Scientist: The target is a DUF3106 domain-containing protein from Thiolapillus, possibly just one domain of it: MKCLNLTLPVLLILTLCNQPLWAEESIAWDSLKPQQQKLLWSIKDRWESFSPEKQRLLSTGAKRWQNMTPEQRARAKKNLARWKRMTPEQRNKLKQQLKKFKSLPPEKRQLLRERKEWFQNLPPKRKQELRKRWNQMTPAEKRRFLKKQSQHQSKRTP

The starting design is a 66-residue minibinder: MDEEAIEAMEEGVEQFEVFEEEYEKLEKSGASKKAKKIIKELLKSAMEMIFSAQQKINFLNFLLFL

Modelled complex:
């Protein structure tokens, strides 16, 4: 009978653990829009076995595809064709570059955020001038600029 | 469209990883051309998200070194 006093703290802990740390709930197949269902049809039978996060990634990807402009779709088609022609070594290089971005140091993330805020607070005419200057650079000029500055920045302390 | 470019890149990379995994499973299983087409469309959407985010980040880096 004296063990009954220990059950009350356990119930209190279970009640407190009911606070939602769950960021995402599962997505019911029937809650998807018809256009999403059409795009995702081949994986319908596995839908309920996917994690809520995987369901979210699939559903948002399907929605994005439907909302893409013809220019965006054409660019994506070219990029997919390039990816399909990649060797295993080239695909591994791409995967490593994507992993590098996921490990971007917090200091670098903060610096980019501060620069974005600086740009957003510029007068509209100055914003347009900077965007025009960037847009007038060729892809090769952009690559040389970014490569040169990346090498330069890694050797300097701000 | 004031979405932070860093968050968009992270989301795009997560989508690309999931969709590439699903595509490779379909290739390995010998899935139909129709089933593979669906995953290819999802891969295209992730690639476009990554491309758009990368362009924004490249512009921010340009601004950083003016």
């Amino acid at each position: 009978m004296k063990c009954l006093n220990l059950t009350l703290p356990v119930l209190l802990i279970l009640t407190l653990c009911n606070q939602p740390l769950w960021a995402e709930e599962s997505i019911a197949w029937d809650s998807l829009k018809p256009q999403q269902q059409k795009l995702l049809w081949s994986i319908k039978d596995r839908w309920e076995s996917f994690s809520p996060e995987k369901q979210r990634l699939l559903s948002t990807g399907a929605k994005r595809w439907q909302n893409m402009t013809p220019e965006q779709r054409a660019r994506a088609k070219k990029n997919l064709a390039r990816w399909k022609r990649m060797t295993p070594e080239q695909r591994n290089k791409l995967k490593q570059q994507l992993k590098k971005f996921k490990s971007l140091p917090p200091e670098k993330r903060q610096l980019l955020r501060e620069r974005k805020e600086w740009f957003q607070n510029l007068p509209p005419k100055r914003k347009q001038e900077l965007r025009k200057r960037w847009n007038q650079m060729t892809p090769a000029e952009k690559r040389r600029f970014l490569k040169k500055q990346s090498q330069h920045q890694s050797k300097r302390t701000p | 469209m004031d979405e932070e470019a860093i968050e968009a890149m992270e989301e795009g990379v997560e989508q690309f990883e999931v969709f590439e995994e699903e595509y490779e499973k379909l290739e390995k299983s010998g899935a139909s051309k129709k089933a593979k087409k669906i995953i290819k469309e999802l891969l295209k959407s992730a690639m476009e998200m990554i491309f758009s985010a990368q362009q924004k980040i490249n512009f921010l880096n340009f601004l950083l070194f003016l």

What is the site like?

Colleague: It is mostly helical, with leucines and aromatic residues set among many lysines and arginines, and both binder helices lie against it. The structures and outcomes we discuss are all computational predictions, not measurements.

Scientist: After L43M, is the binder predicted to bind more or less avidly than the starting design?

Colleague: More avidly, it seems, so this becomes the current lead. In the binder's second helix, Leu43 rests against the target's Leu80 and Trp83, whereas methionine only grazes Leu80. Meanwhile, binder Phe16 shifts from target Leu98 to Leu80, binder Met9 reaches Leu98, and binder Glu10 switches its salt bridge from target Arg109 to Lys102. The flexible methionine may let the surrounding interface settle better.

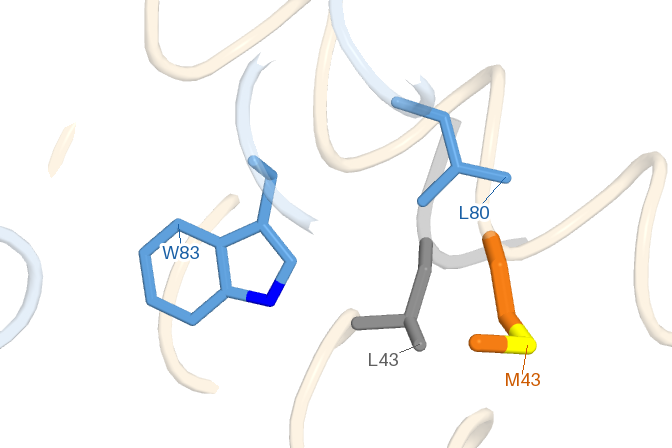
L43M beside target Leu80 and Trp83, with the old side chain gray, the new one orange and target residues blue. In every panel, a dashed line is a polar contact in that particular model; some don't hold up in repeat predictions, and the text doesn't count them.

Scientist: Should the A46D variant bind worse than the current lead?

Colleague: Yes, it is predicted to be worse. Ala46, in the binder's second helix, has no steady target contact. Aspartate forms a salt bridge with target Arg64, while binder Phe19 loses target Leu57. The new ion pair may not repay the cost of stripping water from a carboxylate.

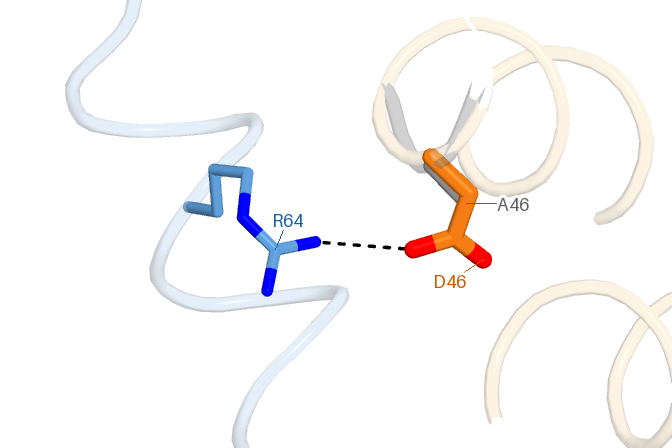
A46D with target Arg64.

Scientist: What is the expected binding outcome of I38P?

Colleague: Probably improved binding, and the edit joins L43M in the current lead. Both side chains touch target Leu39, but binder Ala35 now makes a backbone hydrogen bond to target Ser42, and binder Ile39 meets target Ile43. Proline restricts the backbone, which may position this early part of the second helix against the target's loop.

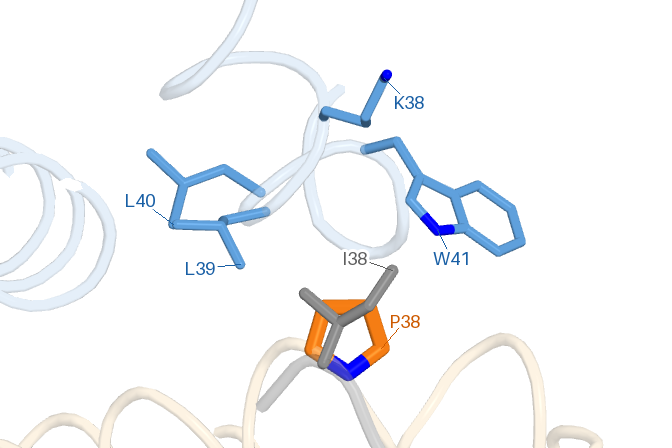
I38P near target Lys38, Leu39, Leu40 and Trp41.

Scientist: Does E41A make the modelled binding more or less avid?

Colleague: Apparently neither, so the current lead stands. Glutamate and alanine at this second-helix position both contact target Trp65, suggesting that the charge and extra length add little.

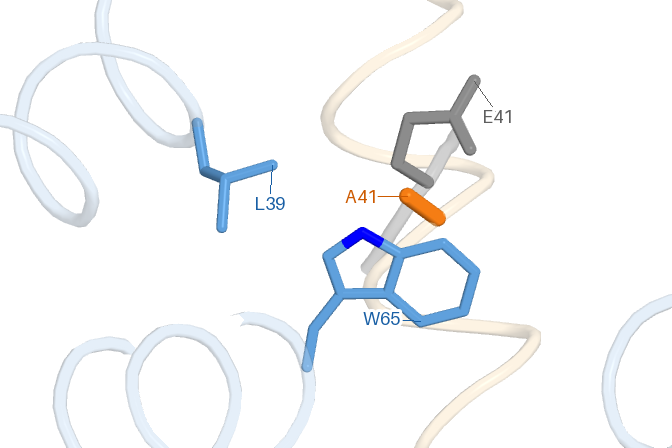
E41A with target Leu39 and Trp65.

Scientist: Should we expect L63P to bind worse than the current lead?

Colleague: No, about the same, and it isn't kept. Near the binder's C-terminus, Leu63 touches target Phe119 and makes a backbone hydrogen bond to Arg115. Proline has no steady contact, and binder Asn58 and Phe59 lose target Trp134. Binder Glu41 gains a hydrogen bond to target Trp65, but the contacts don't readily explain why the losses are tolerated.

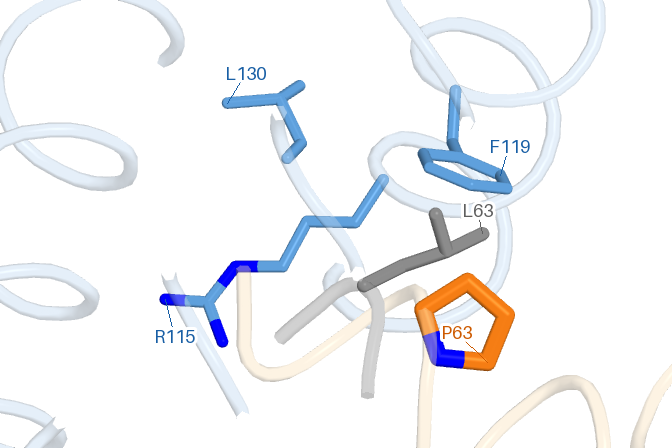
L63P near target Arg115, Phe119 and Leu130.

Scientist: What is the prediction for K44W?

Colleague: Probably diminished binding, so Lys44 stays in the binder's second helix. Both side chains lie against target Trp65, Ala76, Lys77 and Leu80, which leaves the drop unexplained. Perhaps a rigid, bulky indole fits that space less comfortably than lysine's flexible chain.

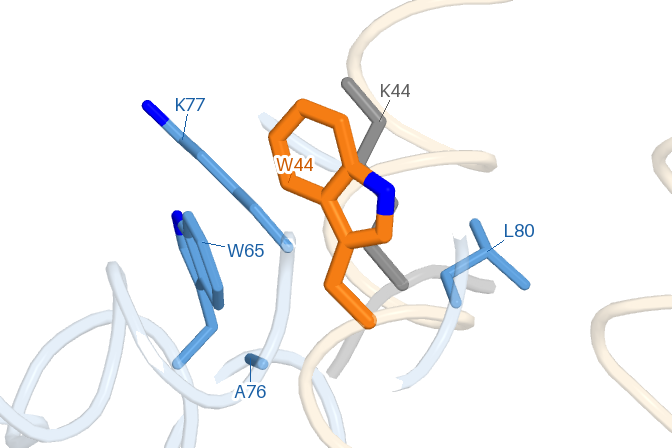
K44W among target Trp65, Ala76, Lys77 and Leu80.

Scientist: After L64I, is binding expected to be tighter or looser?

Colleague: Apparently neither, and leucine stays. At the end of the binder's second helix, both isomers contact target Leu111 and Leu112, while isoleucine trades Lys108 for Arg115. Preserving the hydrophobic contact seems to be enough.

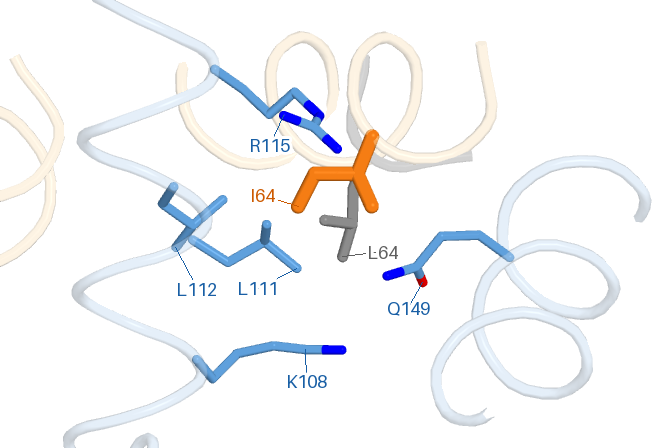
L64I with target Lys108, Leu111, Leu112, Arg115 and Gln149.

Scientist: Should the Q15F variant bind worse than the current lead?

Colleague: Yes, the prediction is worse. Gln15, in the binder's first helix, touches target Leu57 and hydrogen-bonds to Arg64. Phenylalanine keeps Leu57 and adds target Thr60 and Gly61, but cannot make that bond, and binder Phe19 loses Leu57. More nonpolar contact seems a poor substitute for a well-placed amide.

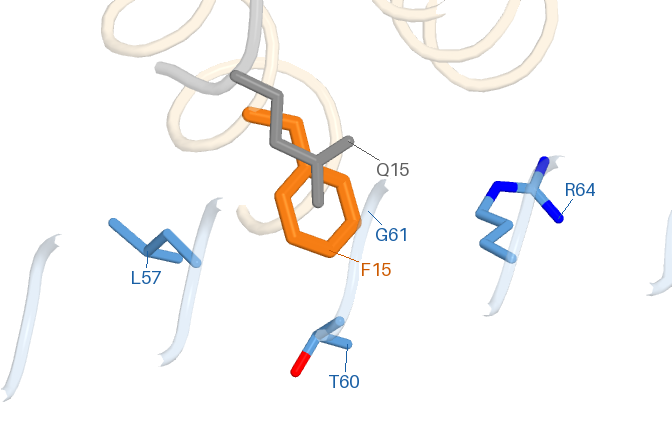
Q15F beside target Leu57, Thr60, Gly61 and Arg64.

Scientist: What outcome is expected from E10G?

Colleague: Probably unchanged binding, so the current lead stands. Glu10, in the binder's first helix, forms a salt bridge with target Lys102, while glycine merely brushes target Leu98. That ion pair may bring little net benefit, as is common where water competes for the charges.

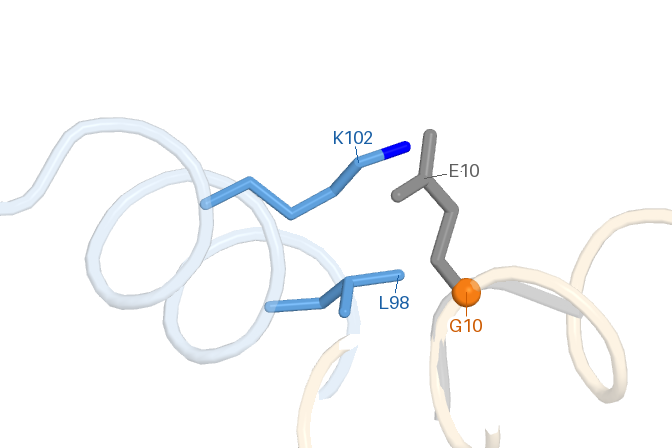
E10G with target Leu98 and Lys102.

Scientist: With I39V, is the binder predicted to hold on more or less avidly?

Colleague: Binding looks unchanged, and isoleucine stays. Binder Ile39, in the second helix, meets target Ile43, whereas the shorter valine only skims target Leu39 and Ser42. New contacts from binder Glu41 to target Leu39 and binder Phe59 to target Leu130 may compensate.

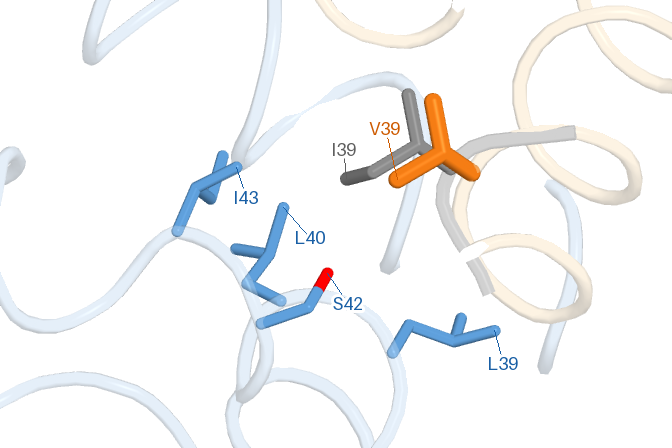
I39V near target Leu39, Leu40, Ser42 and Ile43.

Scientist: Is F65Y expected to bind worse than the current lead?

Colleague: No, about the same, so it isn't adopted. Phe65, closing the binder's second helix, touches target Gln149. Tyrosine also reaches target Phe145 and Gln153, but the added hydroxyl and broader contact apparently earn little.

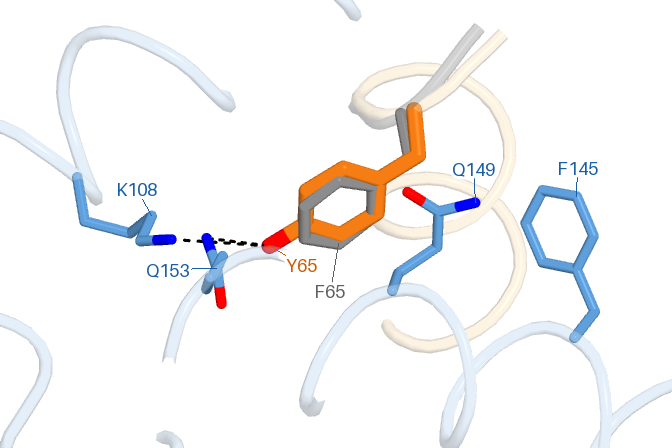
F65Y with target Lys108, Phe145, Gln149 and Gln153.

Scientist: What is the expected effect of E48G?

Colleague: Probably diminished binding. Glu48, midway along the binder's second helix, lies against target Met68, Arg75 and Ala76, with a salt bridge to Arg75 and a hydrogen bond to Asn79. Glycine retains only faint contact with Ala76 and Asn79, and binder Lys44 loses target Trp65. Those losses likely matter, and glycine may also loosen the helix.

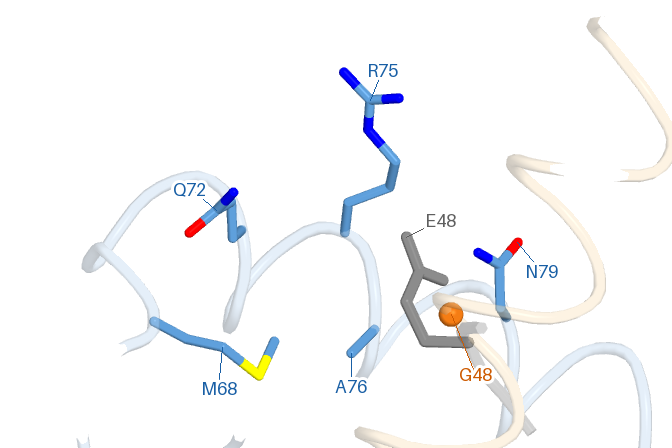
E48G among target Met68, Gln72, Arg75, Ala76 and Asn79.

Scientist: After F51I, is the computed binding more or less avid?

Colleague: Less avid, it seems. From the binder's second helix, Phe51 spans target Asn79, Arg82, Met86 and Leu94. Isoleucine scarcely reaches Asn79 and Arg82 and misses the others. It is still hydrophobic, so the ring's length and broad face are probably what count.

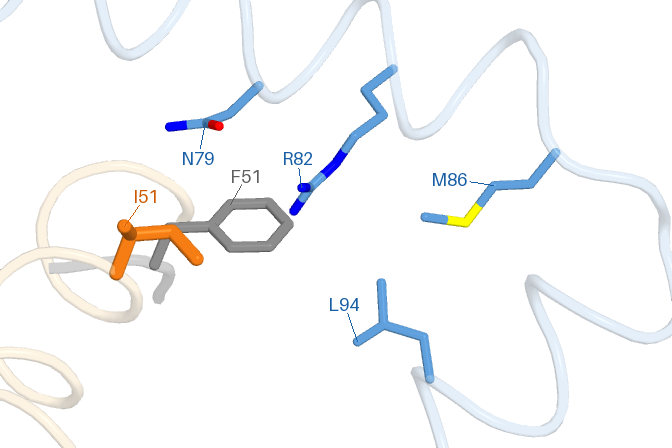
F51I with target Asn79, Arg82, Met86 and Leu94.

Scientist: Should the L42K variant bind worse than the current lead?

Colleague: Yes, it is predicted to. Leu42, in the binder's second helix, nestles against target Leu39 and Ala62. Lysine instead hydrogen-bonds to the backbone of target Thr60, while binder Phe19 loses target Leu57 and Gly61, and binder Ile39 loses target Ile43. A charge seems to unsettle this nonpolar patch.

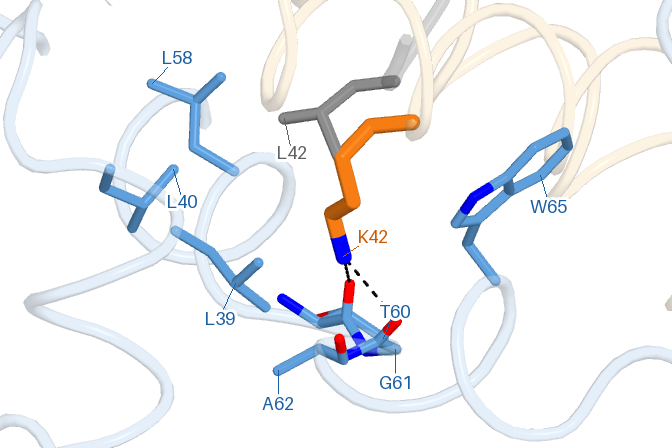
L42K near target Leu39, Thr60, Gly61, Ala62 and their neighbours.

Scientist: What is the predicted outcome of F19S?

Colleague: Probably unchanged binding, and phenylalanine stays. Phe19, in the binder's first helix, covers target Leu57, Leu58 and Gly61, while serine hardly reaches Leu58. Neighbours may compensate, with binder Val18 gaining target Leu57 and binder Glu22 gaining target Ile43. This cautions against blaming the earlier weaker variants on lost Phe19 contacts alone.

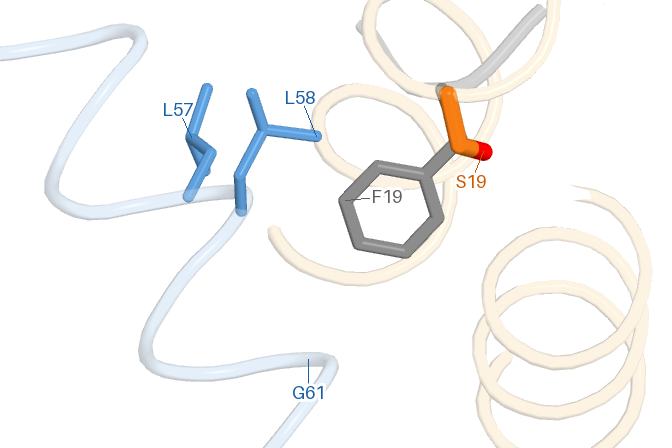
F19S beside target Leu57, Leu58 and Gly61.

Scientist: Does F62L strengthen or weaken the predicted binding?

Colleague: Apparently neither, so the current lead stands. Late in the binder's second helix, leucine keeps Phe62's contacts with target Trp134 and Phe145. It also picks up target Leu130, which binder Leu66 loses. An aliphatic side chain seems to serve as well as a ring here.

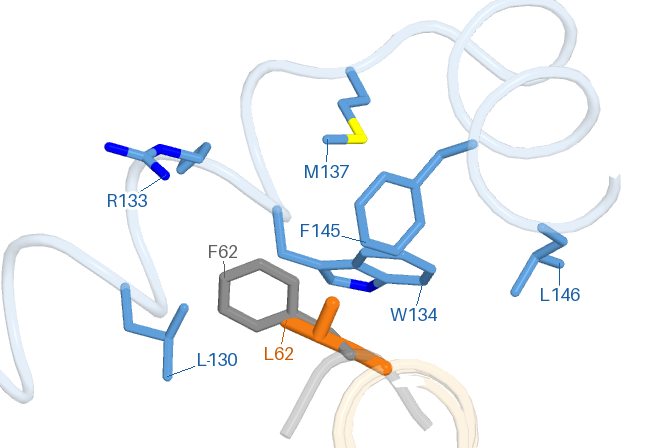
F62L among target Leu130, Trp134, Phe145 and their neighbours.

Scientist: Should the V13F variant bind worse than the current lead?

Colleague: No, it is predicted to bind better, and the edit is kept. Val13, in the binder's first helix, only just reaches target Leu98. Phenylalanine settles against target Trp83, Leu94, Lys95 and Leu98, probably filling a largely hydrophobic space that valine leaves open. Binder Gln54 also gains target Leu94, and binder Phe62 gains target Met137.

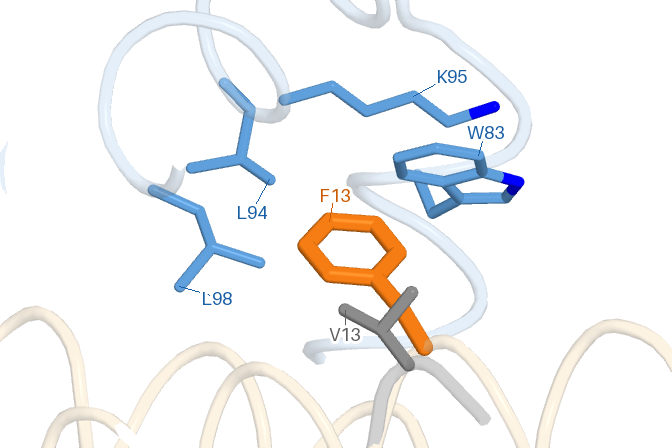
V13F with target Trp83, Leu94, Lys95 and Leu98.

Scientist: Which design is best overall?

Colleague: The one carrying V13F+I38P+L43M. It is predicted to bind far better than the starting design, with a confidently modelled interface. Its sequence is: MDEEAIEAMEEGFEQFEVFEEEYEKLEKSGASKKAKKPIKELMKSAMEMIFSAQQKINFLNFLLFL

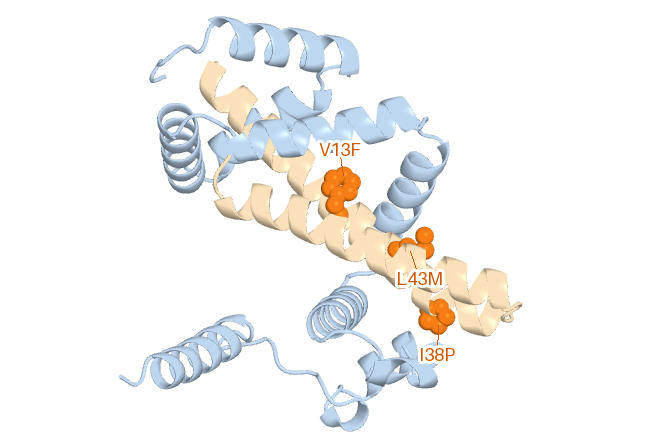
The whole final complex, with the target pale blue, the binder pale orange and the side chains changed by V13F+I38P+L43M as orange spheres.

Scientist: So what does this target want from a binder?

Colleague: The predictions favor aromatic rings at binder positions 13 and 51, reaching the patch around target Leu94, and a nonpolar side chain such as leucine at binder position 42, beside target Ala62. They also favor particular polar partners: binder Gln15 for target Arg64, and binder Glu48 for target Arg75 and Asn79. The binder's Pro38 and Met43 seem to help indirectly, through the contacts other residues make, and slender lysine suits position 44 better than tryptophan.

Binder positions 10, 19, 39, 41 and 62 through 65 each tolerate the edit tried, though that says nothing about changing them together. The predictions argue against lysine at 42, aspartate at 46 despite the target's many positive charges, bulky rings at 15 or 44, and shortening the side chains at 48 or 51.